# Tuning a minibinder against an N-acetyltransferase domain protein

The target is an N-acetyltransferase domain-containing protein from the Bacteroidota/Chlorobiota group: MENNYKVTNNETNQRFEIAIENEIAYLEYRWYKGDLALMHTLVPTEFKRRGIASSLVKFALEYAKEKQLKIIVYCPFVGKYLKNHTEYSFLIDREYTG

The starting binder has 86 residues: QKPPIMNLREFERLDRMVEKDPAGVERFLAEQAARDPEAREALELKRRYLAAKRGEIPGYTKEAADEDDAELAQLRYNVLYRALQQ

Modelled complex:
Amino acid sequence: MENNYKVTNNETNQRFEIAIENEIAYLEYRWYKGDLALMHTLVPTEFKRRGIASSLVKFALEYAKEKQLKIIVYCPFVGKYLKNHTEYSFLIDREYTG
Amino acid sequence: QKPPIMNLREFERLDRMVEKDPAGVERFLAEQAARDPEAREALELKRRYLAAKRGEIPGYTKEAADEDDAELAQLRYNVLYRALQQ
Repeated sequence: MENNYKVTNNETNQRFEIAIENEIAYLEYRWYKGDLALMHTLVPTEFKRRGIASSLVKFALEYAKEKQLKIIVYCPFVGKYLKNHTEYSFLIDREYTG
Repeated sequence: QKPPIMNLREFERLDRMVEKDPAGVERFLAEQAARDPEAREALELKRRYLAAKRGEIPGYTKEAADEDDAELAQLRYNVLYRALQQ
């Protein structure tokens, strides 16, 4: 079964967002020397465990892949996601150390 | 409570710490639970995760398990990272 959460790119606030009812889940990002730095993932408590955070992360990783960007991982959720989805590991900027 | 921002190397270090000594990390989280909501959430999420692995939660998918694993990692890492920052 396919999860069809609609992810939008809020470029003004630098967040990938999913609107659900009266709430917004998001993955906050920043630009760093052409890299997409993934900073913080927030899913409202009542909407956790529904694949929303994973959908936000997958969207961000596919966005980076399509745009031929590297990523910098500051968000622990993204870090663990990548351990479980190693097909995206090539996106990581291995030259960036912090 | 504002989540800490950690870089990839810090995440990998904490990930190895949890893998090397999960019982020690759990004891630390239990000590923090009275004053750290994320420590309480981590302990509760782990109990549900283990119940799911025992087959006690119908409809528990691999995708749900991966997401729970990532959320648990985030909660643990936030608590541990704050402790390192003092």

The binder's N-terminal loop and first helix lie against target Met39, His40 and Val73 to Pro76. Its fourth helix meets target Phe77 and the start of a helix just after target Gly51. Target Lys48, Arg49, Lys80 and Lys83 give the site positive charge.

Every structure and binding outcome here is computed, not measured. Each variant is built on and compared with the best design so far, called the template. Residues belong to the binder unless marked as the target's.

## 1. Glutamate 41 to tyrosine, glutamate 67 to isoleucine

This pair is predicted to impair binding. Glu41 only grazes target Lys48, but Glu67 hydrogen-bonds to the target backbone from Gly51 to Ser54. A carboxylate suits the exposed amides at a helix start, and isoleucine cannot bond to them. That may explain the loss, though the variant has no reliable pose to inspect.

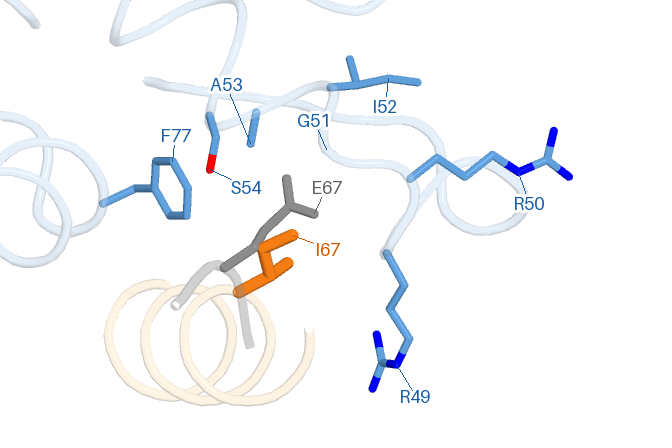
Glutamate 67 to isoleucine near target Gly51 to Ser54 and Phe77, with the old side chain gray, the new one orange and target residues blue. Here and below, any dashes link polar atoms that lie close in one sampled model; the description keeps to bonds found in a majority of the models.

## 2. Aspartate 66 to glutamine, aspartate 68 to tyrosine

Predicted binding is about the same, so the template stays. Position 66 remains at the fringe, by target His85. Tyr68 packs against target Arg49 where Asp68 formed a salt bridge, suggesting that this charge pair is replaceable. Elsewhere, Glu67 gains contact with target Arg49, while Ile5 and Gln74 lose interactions.

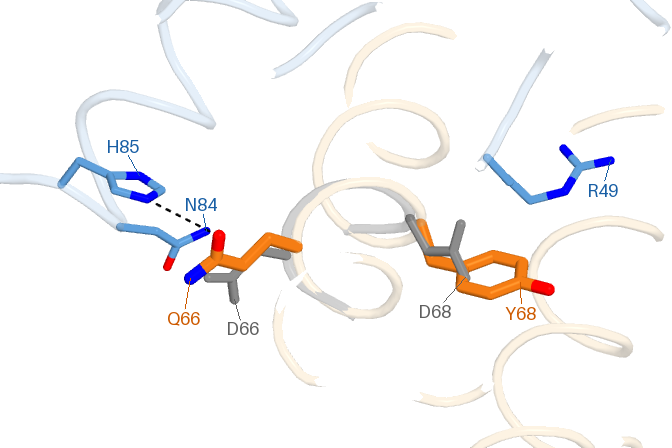
Aspartate 66 to glutamine and aspartate 68 to tyrosine, with target Arg49, Asn84 and His85.

## 3. Glutamate 67 to valine, aspartate 68 to glutamine

The result is a predicted loss. Valine cannot make Glu67's hydrogen bonds, glutamine cannot form a salt bridge with target Arg49, and the binder's placement becomes uncertain. Since variant 2 tolerates an uncharged residue at 68, Val67 is the likelier cause.

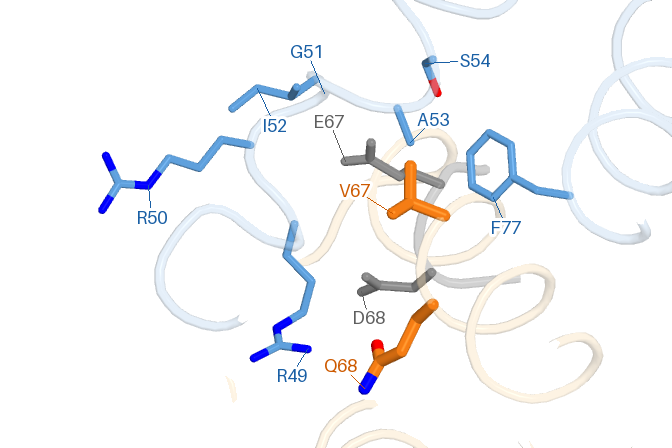
Glutamate 67 to valine and aspartate 68 to glutamine, beside target Arg49 to Ser54 and Phe77.

## 4. Arginine 48 to leucine, alanine 70 to serine

Predicted binding is weaker. Leu48 removes a positive charge near target Arg49, which ought to help, but Ser70 puts a hydroxyl where alanine nestles against target Phe77 and Lys80. Burying that polar group may be costly, although no dependable pose confirms this.

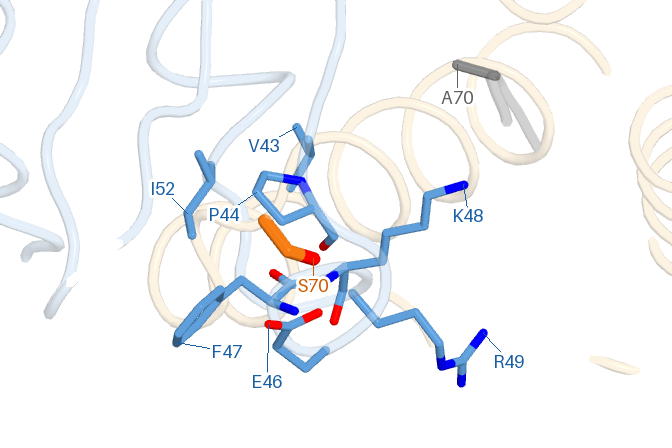
Alanine 70 to serine, with the variant overlaid on the template's pose and target Phe47, Lys48, Arg49 and Ile52 among the residues drawn.

## 5. Aspartate 66 to leucine, alanine 70 to tryptophan

These substitutions are predicted to impair binding, and no clear docking emerges. Asp66 only brushes target Asn84 and His85, whereas Ala70 sits directly against target Phe77 and Lys80. Tryptophan is plausibly too large for that space, though Leu66 may contribute.

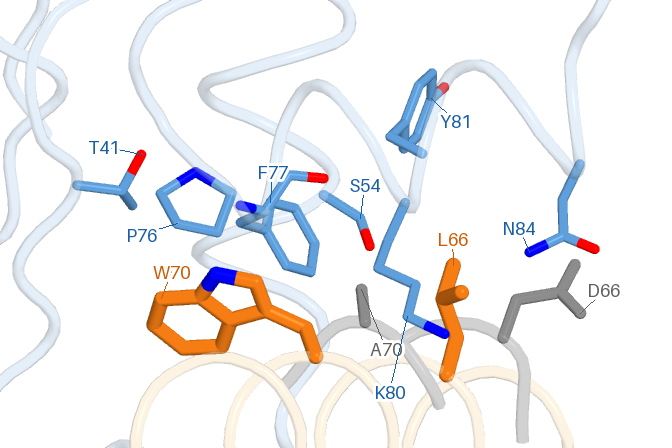
Alanine 70 to tryptophan and aspartate 66 to leucine, near target Phe77, Lys80, Tyr81 and Asn84.

## 6. Aspartate 68 to glutamine, aspartate 69 to tyrosine

This variant gives a predicted loss. The aspartates form salt bridges with target Arg49 and Lys80, respectively, and the variant cannot be placed reliably. Removing both charges probably leaves the helix a poorer match for this basic surface.

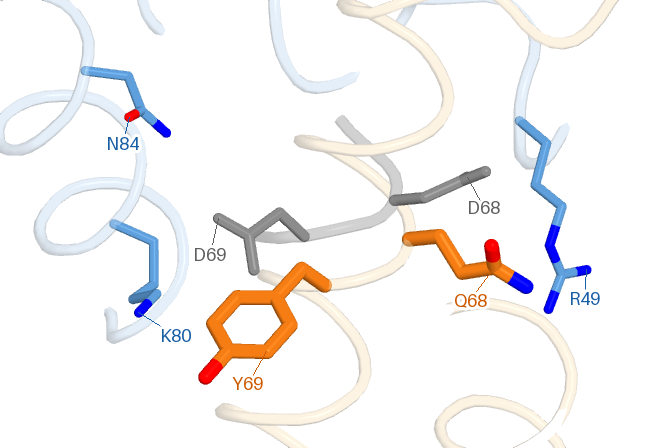
Aspartate 68 to glutamine and aspartate 69 to tyrosine, with target Arg49, Lys80 and Asn84.

## 7. Glutamate 67 to alanine, alanine 70 to isoleucine

Predicted binding is weaker, with the pose unresolved. Ala67 has nothing to offer the target's backbone amides, and branched Ile70 may crowd target Phe77 and Lys80. Either could account for the result.

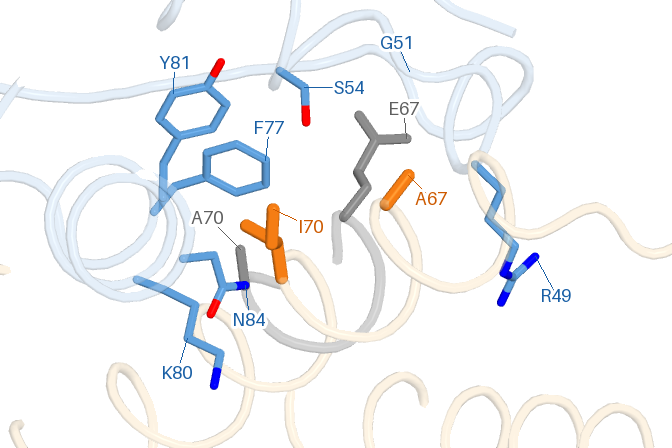
Glutamate 67 to alanine and alanine 70 to isoleucine, near target Gly51, Ser54, Phe77 and Lys80.

## 8. Leucine 8 to isoleucine, phenylalanine 11 to tyrosine

Predicted binding is essentially unchanged, and neither substitution is kept. Position 8 trades a backbone hydrogen bond with target Val73 for packing. Tyr11 still touches target Pro76 and bonds to the backbone of target Tyr74, but leaves target Gly79 and Lys80. Pro3, Met6 and Gln74 also lose contacts, so gains and losses may cancel.

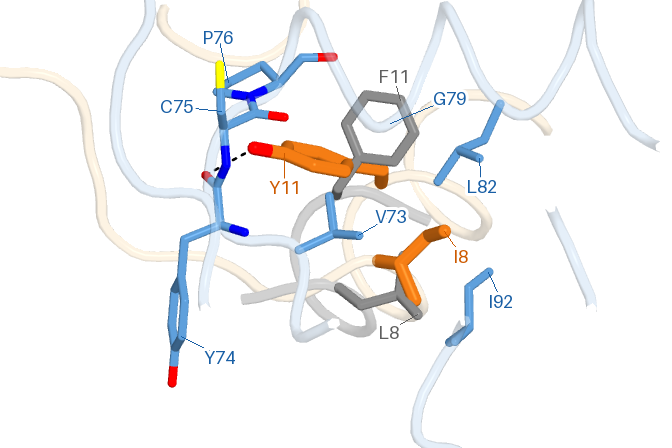
Leucine 8 to isoleucine and phenylalanine 11 to tyrosine, around target Val73, Tyr74 and Pro76.

## 9. Glutamate 71 to proline

This substitution alone is predicted to impair binding. It removes a salt bridge to target Lys48 and places proline, which lacks a backbone amide hydrogen, inside the fourth helix. Without a trustworthy pose, lost charge and helix distortion cannot be told apart.

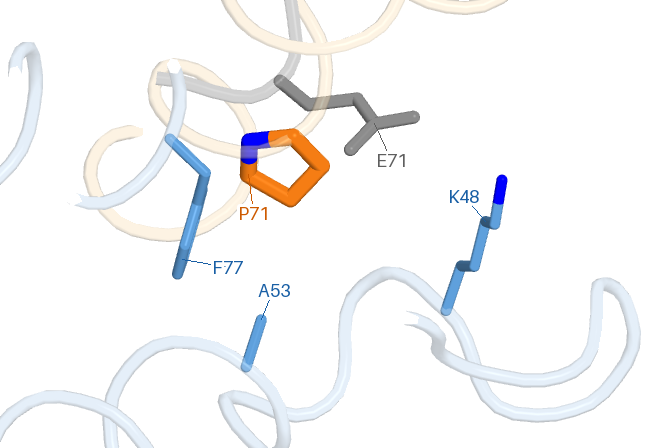
Glutamate 71 to proline, with target Lys48, Ala53 and Phe77.

## 10. Aspartate 15 to proline, glutamate 67 to aspartate

Predicted binding holds about level, and the template is retained. The binder docks differently, however. Pro15 loses the salt bridge to target Lys83, and Asp67 pairs with target Lys80 instead of the helix start. A similar outcome therefore does not mean that aspartate does glutamate's job.

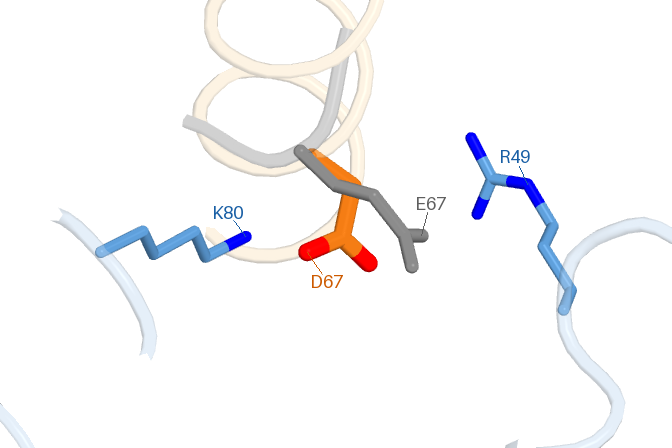
Glutamate 67 to aspartate, with the old binder overlaid on the new pose beside target Arg49 and Lys80.

## 11. Aspartate 69 to tyrosine, glutamine 74 to tryptophan

A predicted loss follows, with no well-defined complex. Tyr69 gives up the salt bridge to target Lys80, as in variant 6. Tryptophan may also be too bulky where Gln74 touches target Pro76 and bonds to the backbone of target Phe77.

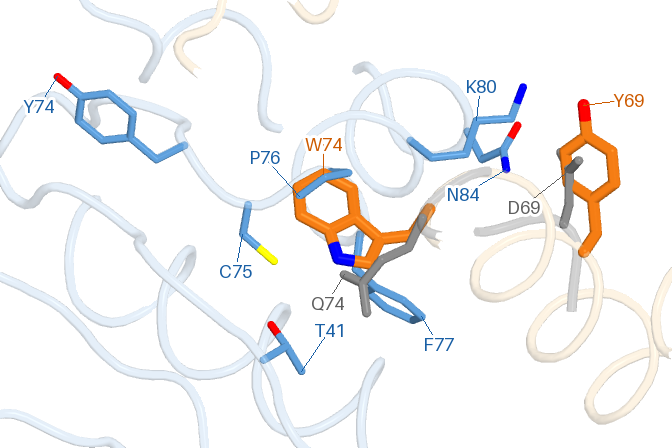
Aspartate 69 to tyrosine and glutamine 74 to tryptophan, overlaid on the template's pose near target Pro76, Phe77 and Lys80.

## 12. Arginine 48 to tyrosine, glutamine 74 to asparagine

This pair is predicted to improve binding, and the variant becomes the template. Tyr48 lies against target Arg49, replacing a like-charge encounter with aromatic packing. The shorter Asn74 rests on target Phe77 without glutamine's backbone hydrogen bond. Relief of repulsion may help, but variant 4 also removes Arg48 and fares worse, so that alone is no guarantee.

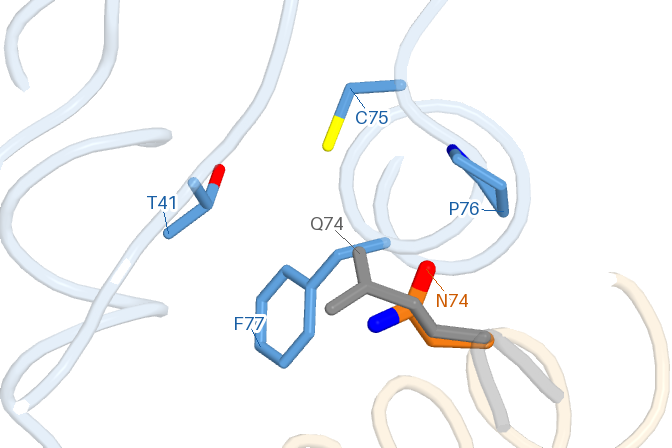
Glutamine 74 to asparagine, with target Thr41, Cys75, Pro76 and Phe77.

## 13. Arginine 9 to threonine, glutamate 71 to arginine

Predicted binding is much weaker, and the docking is uncertain. In the template, Arg9 touches target Thr97, while Glu71 pairs with target Lys48 and leans on target Phe77. Reversing the charge beside that lysine probably hurts, though Thr9 is not tested separately.

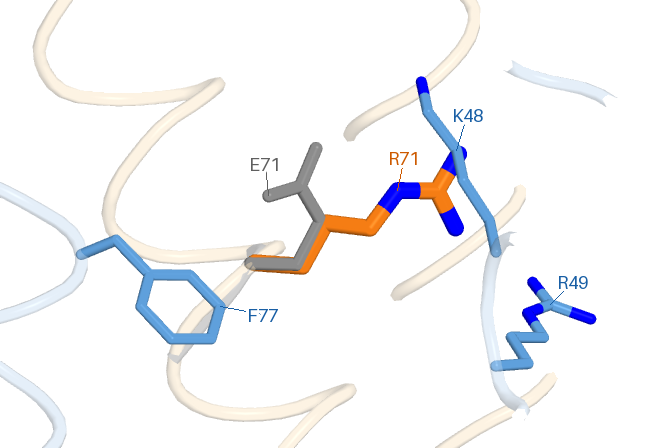
Glutamate 71 to arginine, near target Lys48, Arg49 and Phe77.

## 14. Isoleucine 5 to leucine, phenylalanine 11 to leucine

The predicted gain is large, and both substitutions carry forward. Ile5 has no stable target contact in the current template, whereas Leu5 packs against target Met39, His40 and Tyr74. Leu11 keeps target Pro76 and releases target Gly79. Different branching at 5 and less bulk at 11 may let this segment settle more snugly.

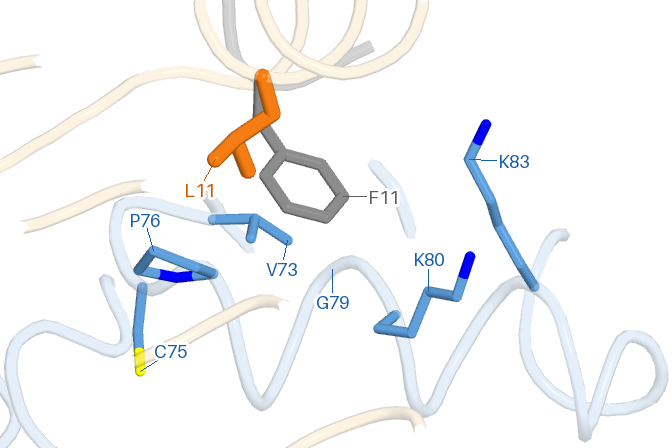
Phenylalanine 11 to leucine, near target Val73, Pro76 and Gly79.

## 15. Methionine 6 to valine, aspartate 66 to threonine

Together these are predicted to impair binding severely, leaving no credible pose. Met6 makes a backbone hydrogen bond with target Tyr74 and covers target Pro76, while Asp66 now touches target Asn84. Valine could keep the backbone bond but lacks methionine's reach, and threonine may suit the fourth helix poorly.

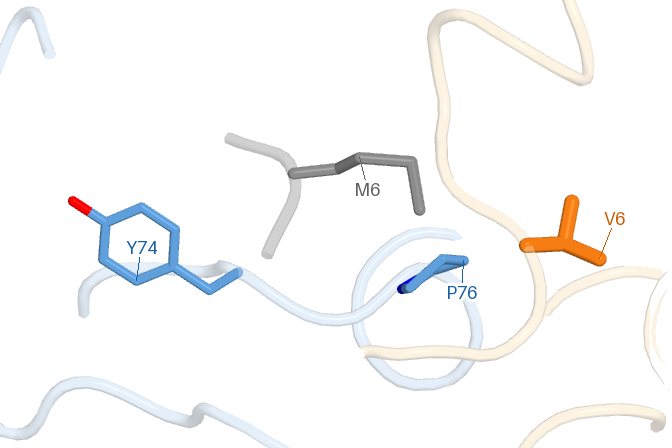
Methionine 6 to valine, overlaid on the template's pose beside target Tyr74 and Pro76.

## 16. Aspartate 15 to glutamate

Predicted binding is stronger, and Glu15 joins the template. It keeps the salt bridge to target Lys83 and adds packing against that residue. The gain belongs to this substitution alone, probably because the extra methylene improves reach. Glutamate also generally suits a helix better than aspartate.

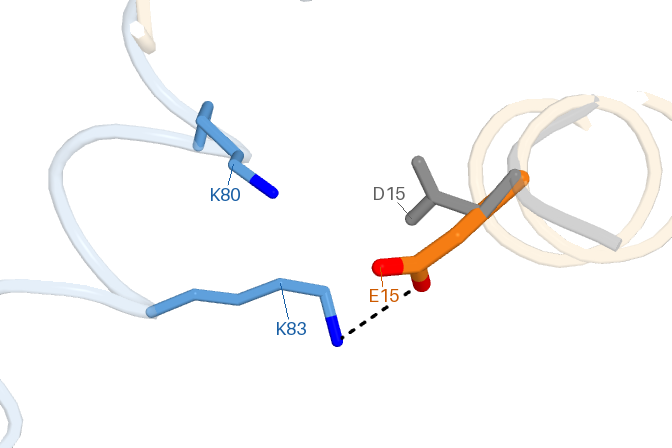
Aspartate 15 to glutamate, with target Lys80 and Lys83.

## 17. Proline 3 to alanine, leucine 11 to phenylalanine

This variant brings a large predicted loss. In the template, Pro3 packs against target His40 and bonds to it through the backbone, while Leu11 touches target Pro76. The variant docks differently, and neither new residue holds a steady contact. Lost loop rigidity, restored bulk at 11, or both could be responsible.

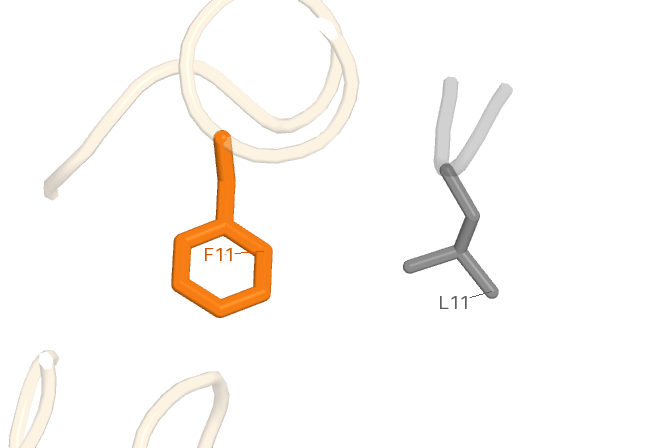
Leucine 11 to phenylalanine, with the old binder overlaid on the new pose and no target residue near enough to draw.

## What this target wants from a binder

The best design is variant 16, with predicted binding far stronger than at the start. It carries Leu5, Leu11, Glu15, Tyr48 and Asn74: QKPPLMNLRELERLERMVEKDPAGVERFLAEQAARDPEAREALELKRYYLAAKRGEIPGYTKEAADEDDAELANLRYNVLYRALQQ

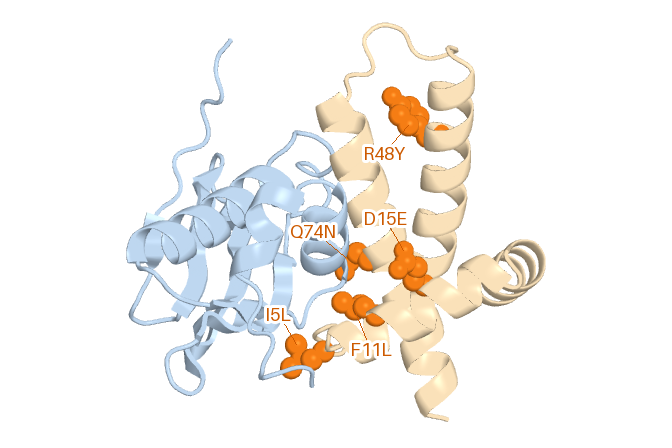
The final complex, with the target pale blue, the binder pale orange and side chains that differ from the start as orange spheres.

The predictions favor a well-fitted hydrophobic N-terminal segment: Pro3 on target His40, Leu5 against target Met39, His40 and Tyr74, and Met6 and Leu11 on target Pro76.

For the basic surface, they favor acids, with Glu15 facing target Lys83 and Asp69 facing target Lys80. Target Arg49 accepts either an acid or an aromatic ring, here Asp68 and Tyr48. Around target Phe77, they favor Glu67 bonding to the target's Gly51 backbone, a small Ala70, Glu71 and a compact Asn74.

They disfavor nonpolar residues at 67, tyrosine at 69, larger or polar residues at 70, and proline or arginine at 71. Only the Glu15 gain and the Pro71 loss come from single substitutions, so the other preferences are inferred from paired changes and modelled contacts.